Substitutions in a nanobody modeled against a RelE/ParE family toxin

The nanobody covered a largely helical surface of a type II toxin-antitoxin system RelE/ParE family toxin from Bacteroidota. Its CDR2 lay over a hydrophobic patch, while CDR3 ran along a more polar stretch. All structures were modeled, so every effect on binding is a prediction rather than a measurement. Numbering is sequential along each chain.

Target: MGAYKISKECEIDISEIYEYGIEKFGLKQAQEYLIGLHNLFQTLTENSGIGTDASEFYLTLKRFVYKSHMVFYLQSESGIFIVRTLSQKYGLRTSFDIIISKK

Starting nanobody: QVQLVESGGGSVQAGGSLRLSCAASGNTSNILAVGWFRQAPGKEREGVAALFINLKVRYYADSVKGRFTVSLDNAKNTVYLQMNSLKPEDTALYYCAAILAGSGGFRELSDSYKYWGQGTQVTVSA

The two are predicted to dock like this:
Amino acid sequence: MGAYKISKECEIDISEIYEYGIEKFGLKQAQEYLIGLHNLFQTLTENSGIGTDASEFYLTLKRFVYKSHMVFYLQSESGIFIVRTLSQKYGLRTSFDIIISKK
Amino acid sequence: QVQLVESGGGSVQAGGSLRLSCAASGNTSNILAVGWFRQAPGKEREGVAALFINLKVRYYADSVKGRFTVSLDNAKNTVYLQMNSLKPEDTALYYCAAILAGSGGFRELSDSYKYWGQGTQVTVSA
Repeated sequence: MGAYKISKECEIDISEIYEYGIEKFGLKQAQEYLIGLHNLFQTLTENSGIGTDASEFYLTLKRFVYKSHMVFYLQSESGIFIVRTLSQKYGLRTSFDIIISKK
Repeated sequence: QVQLVESGGGSVQAGGSLRLSCAASGNTSNILAVGWFRQAPGKEREGVAALFINLKVRYYADSVKGRFTVSLDNAKNTVYLQMNSLKPEDTALYYCAAILAGSGGFRELSDSYKYWGQGTQVTVSA
């Protein structure tokens, strides 16, 4: 089974998603969201081509929608690298600055 | 199949510290998260802390925030719970438990945790 790695910025993204989820929906639902996110990242490791092109932000970048968030990732020789997991409201403005700074 | 073994429990005076260990063995590559739970006599078991290993997310119950810290030694397949500034109300049997990949659709928080250790006793005297 392939492995995924996540950027330092994406660690913060996921922590914020989790804390928001706890506040709005409770701990059980927030935990379930993270379990699903992990399962998605594993799926992308096994089938990295199912994302859509996001090269307008960074060459070879791909994206995949997970519920209310968009996962941005790169394919690598050892698996995939999850660059960001952003709210869909964030996508255009913050993706450009944040994604480019992590090349 | 995963096995979990807790260690590091004992007796301390209030204000003291202990470090619990949760050593994992077996098919550990599928562990998504390790949680720490505790149960005091006459009380229901409660979640204390958790670490989502690959996502790098940590959770702490309000009663232990700022006093307890969870960490991972990946080389030893061991998750630690560092417990500082211990209080008599922290006295309990402490368990570690694991969530495996592919989990979901649970009714209770603990339902997602499929593998459990046997527990280690922590006693904090006034």

Substitutions were always in the binder and were made on the running best, initially the starting design.

Trial 1 changed Phe52 to Asp in CDR2, removing a ring that rested on target Tyr18, Gln31 and Leu34. Predicted affinity decreased sharply, and no reliable pose emerged. Burying a carboxylate on this largely nonpolar surface was probably costly.

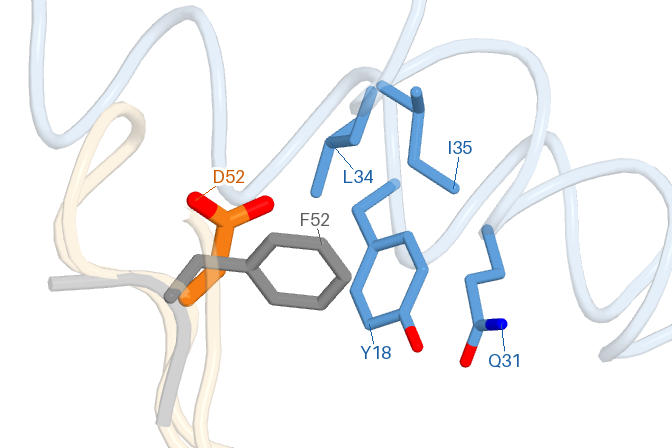
Phe52 to Asp, overlaid on the earlier pose near target Tyr18, Gln31 and Leu34 (old side chain gray, new orange, target blue). Dashes in these pictures mark polar contacts in a single prediction; the text follows the consensus of the predictions, so the two can differ.

Trial 2 changed Tyr113 to Leu, at a CDR3 position that only grazed target Gln31. The variant ranked far lower and could not be placed confidently. So little contact does not explain this; the tyrosine may have supported the loop.

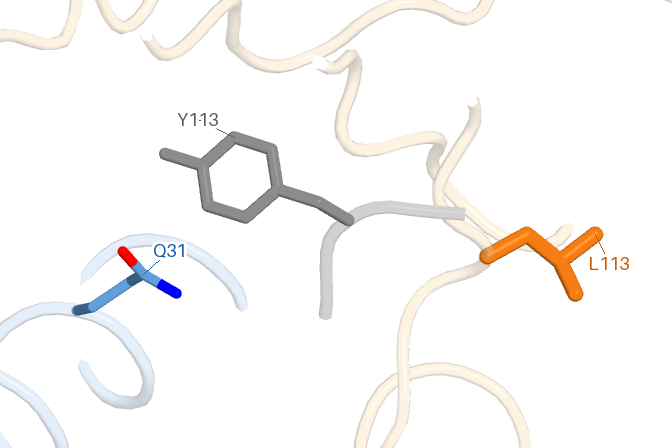
Tyr113 to Leu, overlaid on the earlier pose beside target Gln31.

Trial 3 combined Asn54 to Ser, Val57 to Ile and Ala101 to Ser. Asn54 had touched target Tyr4, Val57 target Ile14, Tyr18 and Leu34, and Ala101 only the edges of target His38 and Asn39. The combination was predicted to strengthen binding and became the running best. Ser54 stayed on Tyr4, the larger Ile57 also reached target Ser15, and Ser101 hydrogen-bonded to His38. Fuller packing and the added bond may both have helped.

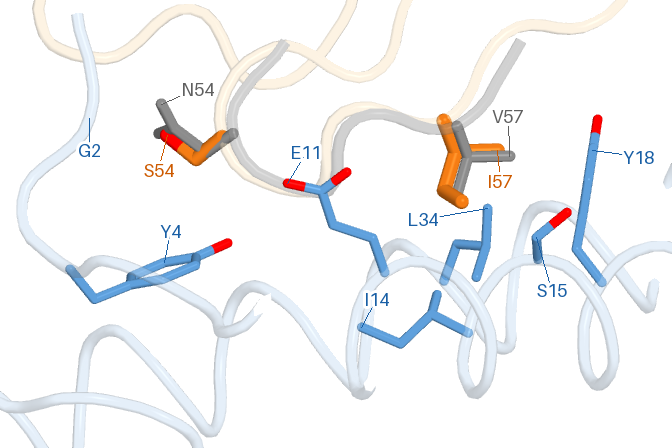
Val57 to Ile and Asn54 to Ser, with target Tyr4, Ile14, Ser15, Tyr18 and Leu34.

Trial 4 changed Arg107 to Val in CDR3, where the arginine now had no stable target contact. Predicted affinity increased, and the substitution was carried forward. The pose shifted, and the Val107 backbone hydrogen-bonded to target Gln31, as did binder Thr28 to target Gly2. Binder Lys56 lost its salt bridge to target Glu11. A compact side chain perhaps let the loop settle more favorably.

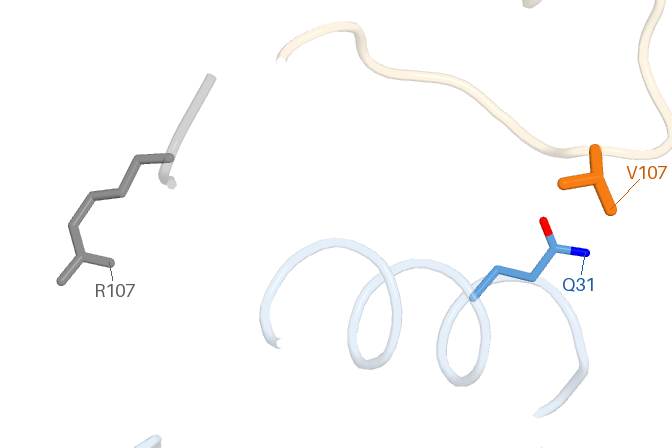
Arg107 to Val beside target Gln31, with the old binder overlaid on the new pose.

Trial 5 combined Leu32 to Phe, Ile53 to Val and Ser103 to Pro. Leu32 in CDR1 had contacted target His38 and Ile53 target Met1, while Ser103 had no lasting partner. The ranking was essentially unchanged, and the running best stood. In a shifted pose, Phe32 also reached target Ile35 but Val53 left Met1, so gains and losses may have canceled.

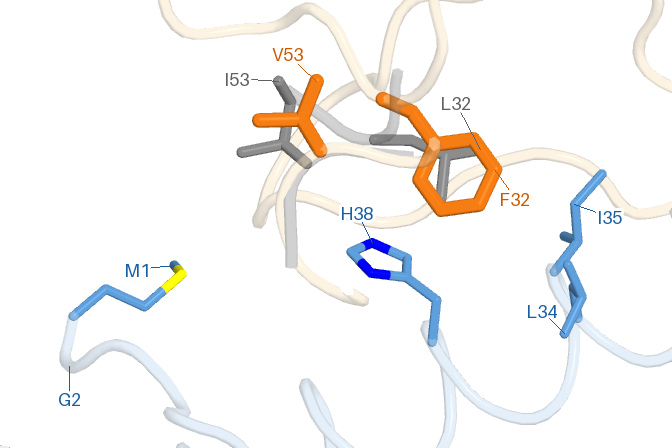
Leu32 to Phe and Ile53 to Val, with target Met1, Ile35 and His38.

Trial 6 combined Leu32 to Ile, Ser101 to Lys and Phe106 to Ala. Leu32 and Ser101 had both engaged target His38, and Phe106 had covered target Lys28, Gln31 and Glu32. This variant ranked lower. Ile32 kept its contact, Lys101 traded His38 for a salt bridge with target Glu46, and Ala106 made only a backbone bond to Glu32. The lost aromatic packing was one plausible cost.

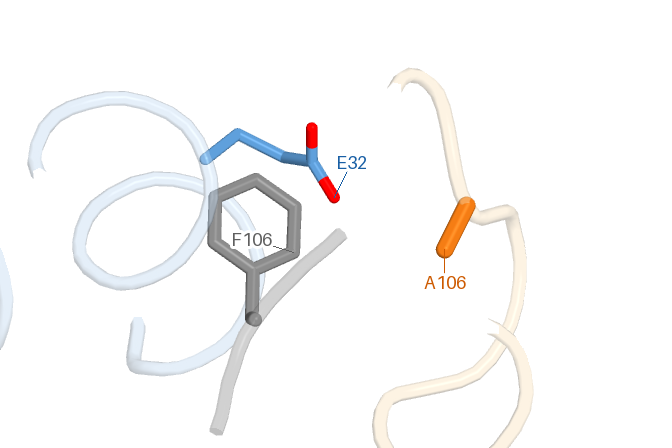
Phe106 to Ala beside target Glu32, with the old binder overlaid on the new pose.

Trial 7 changed Leu55 to Phe in CDR2, where leucine sat against target Tyr4, Leu34 and Phe41. The substitution was expected to reduce affinity. The ring additionally reached target Ile14, Leu37 and His38, but binder Ser54 lost its bond to the target Ala3 backbone and Ile57 left target Ser15. In this setting, the extra bulk may have displaced its neighbors.

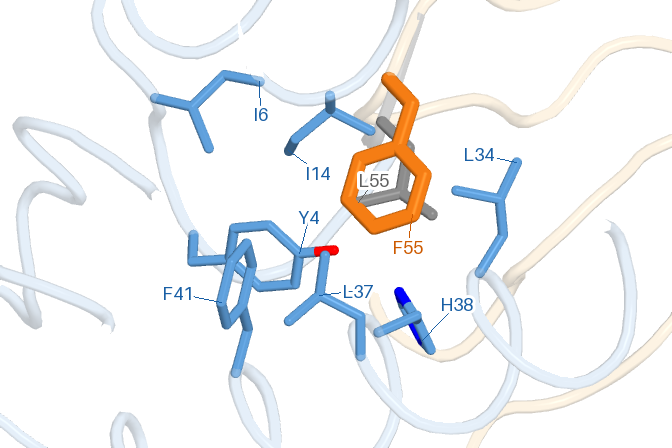
Leu55 to Phe among target Tyr4, Ile14, Leu34, Leu37, His38 and Phe41.

Trial 8 changed Ile53 to Val alone, shortening a side chain that lay on target Met1. Predicted affinity stayed about level, and Ile53 was retained. Valine still touched Met1, suggesting that either branched residue suited this spot.

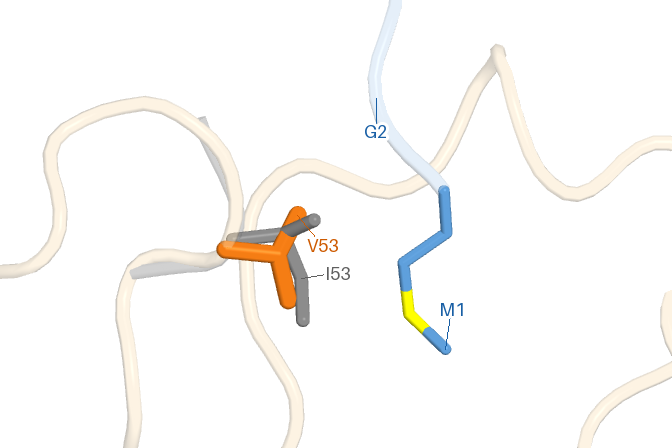
Ile53 to Val near target Met1 and Gly2.

Trial 9 combined Tyr59 to Leu, Gly102 to Ser and Phe106 to Gln. Tyr59 had leaned on target Leu27, Gly102 had brushed target Asn39, and Phe106 had spanned target Lys28, Gln31 and Glu32. The set was predicted to weaken binding greatly. The pose moved, with Leu59 packing more widely, Ser102 finding no stable partner and Gln106 relocating to target Asn39 and Thr43. These contacts apparently could not replace the earlier arrangement.

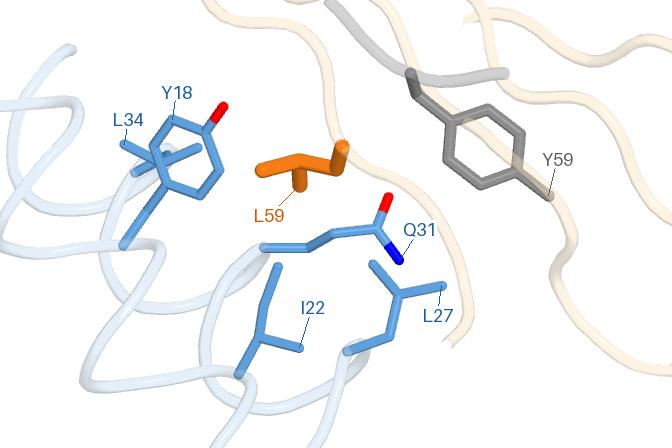
Tyr59 to Leu, with target Tyr18, Ile22, Leu27, Gln31 and Leu34.

Trial 10 combined Leu55 to Asn, Tyr59 to Val and Phe106 to His. The old residues had centered on target Leu34, Leu27 and Gln31, respectively. The variant ranked far lower, with no dependable pose. A polar amide in the hydrophobic patch was a likely contributor, though it was not tested alone.

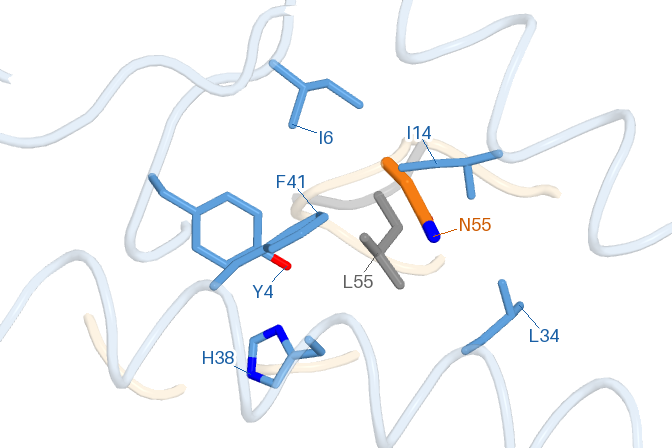
Leu55 to Asn, overlaid on the earlier pose near target Tyr4, Leu34 and Phe41.

Trial 11 combined Leu32 to Ile, Lys56 to Leu and Ser103 to Arg. Leu32 had met target His38 and Lys56 target Glu11, with Ser103 unengaged. Predicted affinity decreased steeply. Ile32 remained on His38, Leu56 touched target Ile6 and Glu11, and Arg103 stayed free. Removing a positive charge beside Glu11 may have hurt, but the contacts did not explain so large a drop.

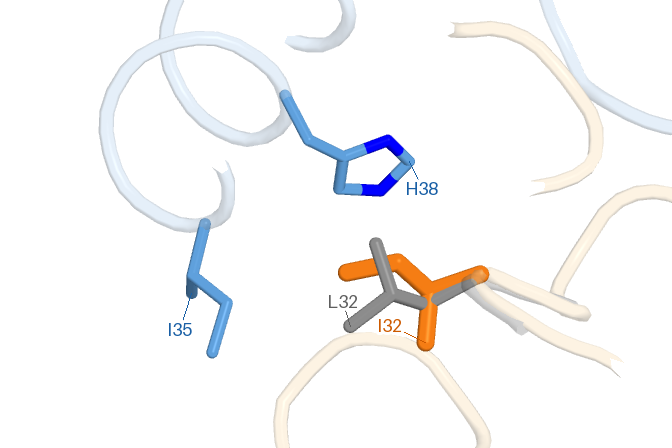
Leu32 to Ile beside target Ile35 and His38.

Trial 12 changed Ile53 to Lys, again at the contact with target Met1. This was predicted to weaken binding. Lysine made no lasting contact, and binder Thr28 lost its hold on target Met1 and Gly2. Since valine was tolerated, a long, charged side chain seemed ill suited here.

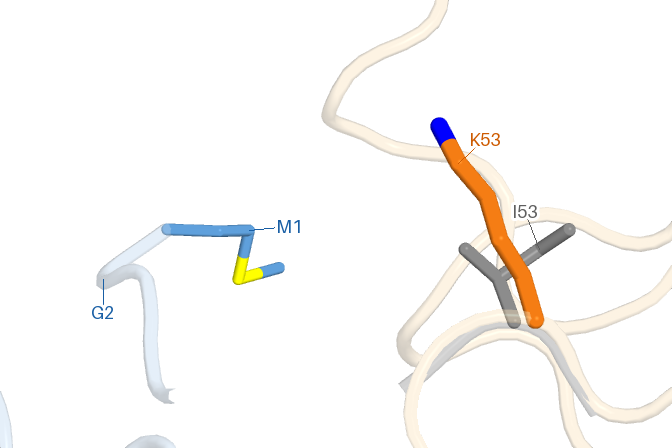
Ile53 to Lys near target Met1 and Gly2.

Trial 13 combined Ser54 to Phe, Leu55 to Val and Glu108 to Val. Ser54 had engaged target Ala3 and Tyr4, Leu55 had occupied the hydrophobic patch, and Glu108 had hydrogen-bonded to target Gln31. A large decrease in predicted affinity followed. Phe54 took over much of the patch, Val55 touched only target Ile14, and Val108 lost Gln31. The rearranged packing and lost hydrogen bonds probably outweighed the added ring.

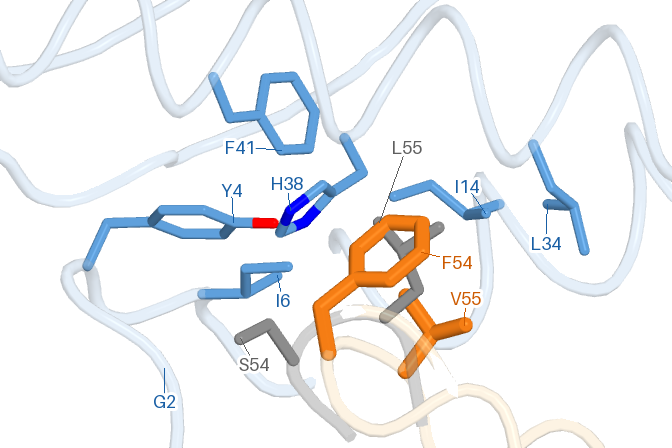
Ser54 to Phe and Leu55 to Val, with target Tyr4, Ile14, Leu34, His38 and Phe41.

Trial 14 combined Leu32 to Ala, Leu55 to Phe and Glu108 to Thr. Leu32 had rested on target His38, Leu55 on target Tyr4, Leu34 and Phe41, and Glu108 had bonded to target Gln31. Together they were expected to enhance affinity, giving a new running best. Ala32 kept His38, Phe55 filled the patch as in trial 7, and Thr108 bonded to Gln31 through backbone and side chain. Binder Lys56 regained its salt bridge. Because Phe55 alone had ranked lower, the gain evidently needed one or both companions; Ala32 may have made room for the ring.

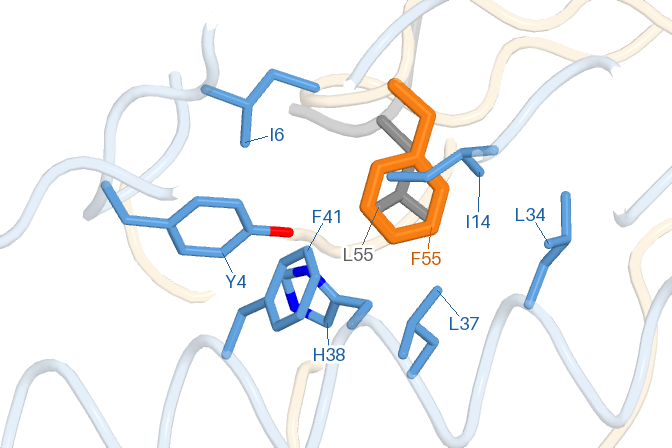
Leu55 to Phe, with target Tyr4, Ile14, Leu34, Leu37, His38 and Phe41.

Trial 15 combined Thr28 to Phe, Phe55 to Glu and Lys56 to Tyr. Thr28 had skimmed target Met1 and Gly2, Phe55 had filled the patch, and Lys56 had paired with target Glu11. The design ranked far lower and yielded no credible pose. A buried charge and the missing salt bridge could each have contributed.

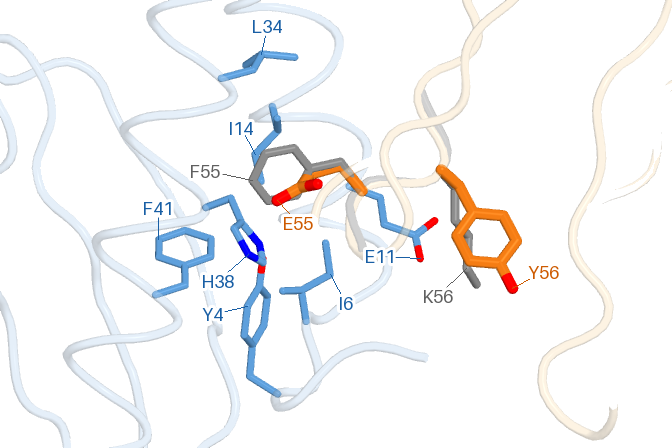
Phe55 to Glu and Lys56 to Tyr, overlaid on the earlier pose near target Glu11, Leu34 and Phe41.

Trial 16 combined Ser54 to Gly, Ser101 to Ile and Gly104 to Gln. Ser54 had touched target Tyr4, Ser101 target His38 and Gln42, and Gly104, faintly, target Ile35. These were expected to reduce affinity greatly. Gly54 hardly reached Tyr4, Ile101 kept Gln42 but lost the His38 bond, and Gln104 found no partner. Losing that bond or altering loop flexibility may have been responsible.

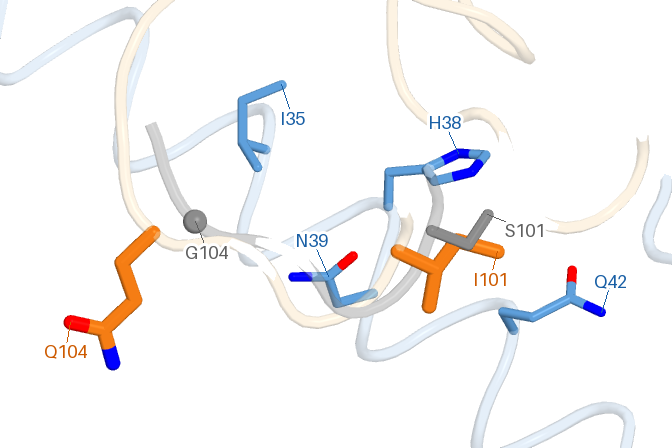
Ser101 to Ile and Gly104 to Gln, with target Ile35, His38, Asn39 and Gln42.

Trial 17 combined Thr28 to Met, Ile57 to Arg and Gly105 to Trp. Thr28 had made marginal contact near target Met1, as had Gly105 near target Glu32, while Ile57 had nestled against target Ile14, Ser15, Tyr18 and Leu34. Predicted affinity decreased drastically, and the pose was uncertain. Charge on the hydrophobic patch or bulk in CDR3 may have disrupted the fit.

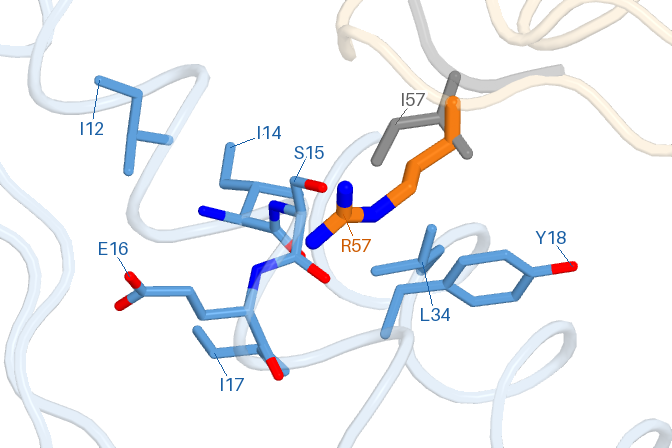
Ile57 to Arg, overlaid on the earlier pose near target Ile14, Ser15, Tyr18 and Leu34.

The overall best came from trial 14, carrying the substitutions of trials 3, 4 and 14. It ranked far higher than the start, with a confidently modeled interface.

Final nanobody: QVQLVESGGGSVQAGGSLRLSCAASGNTSNIAAVGWFRQAPGKEREGVAALFISFKIRYYADSVKGRFTVSLDNAKNTVYLQMNSLKPEDTALYYCAAILSGSGGFVTLSDSYKYWGQGTQVTVSA

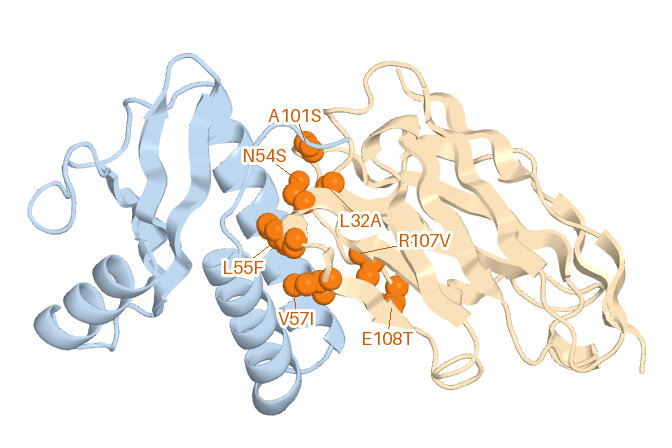
The final complex, with the target pale blue, the binder pale orange and side chains differing from the start as orange spheres.

The predictions favored a hydrophobic CDR2 over the target patch around Tyr4, Ile14, Tyr18, Leu34 and Phe41. In the binder, that meant Phe52, Ile57, Ile or Val at 53, and Leu at 55, or Phe there when accompanied by Ala32 and Thr108. At the rim, the best design placed a small Ser54 on target Tyr4 and a positive Lys56 by target Glu11. In CDR3, the predictions favored Ser101 bonding to target His38, aromatic Phe106, and compact Val107 and Thr108 at target Gln31, with Tyr113 preserved. They disfavored charged or polar residues on the patch, replacement of the CDR3 glycines and loss of Phe106, although much of that evidence came from combined substitutions. Broader contact by one side chain did not by itself mean higher predicted affinity.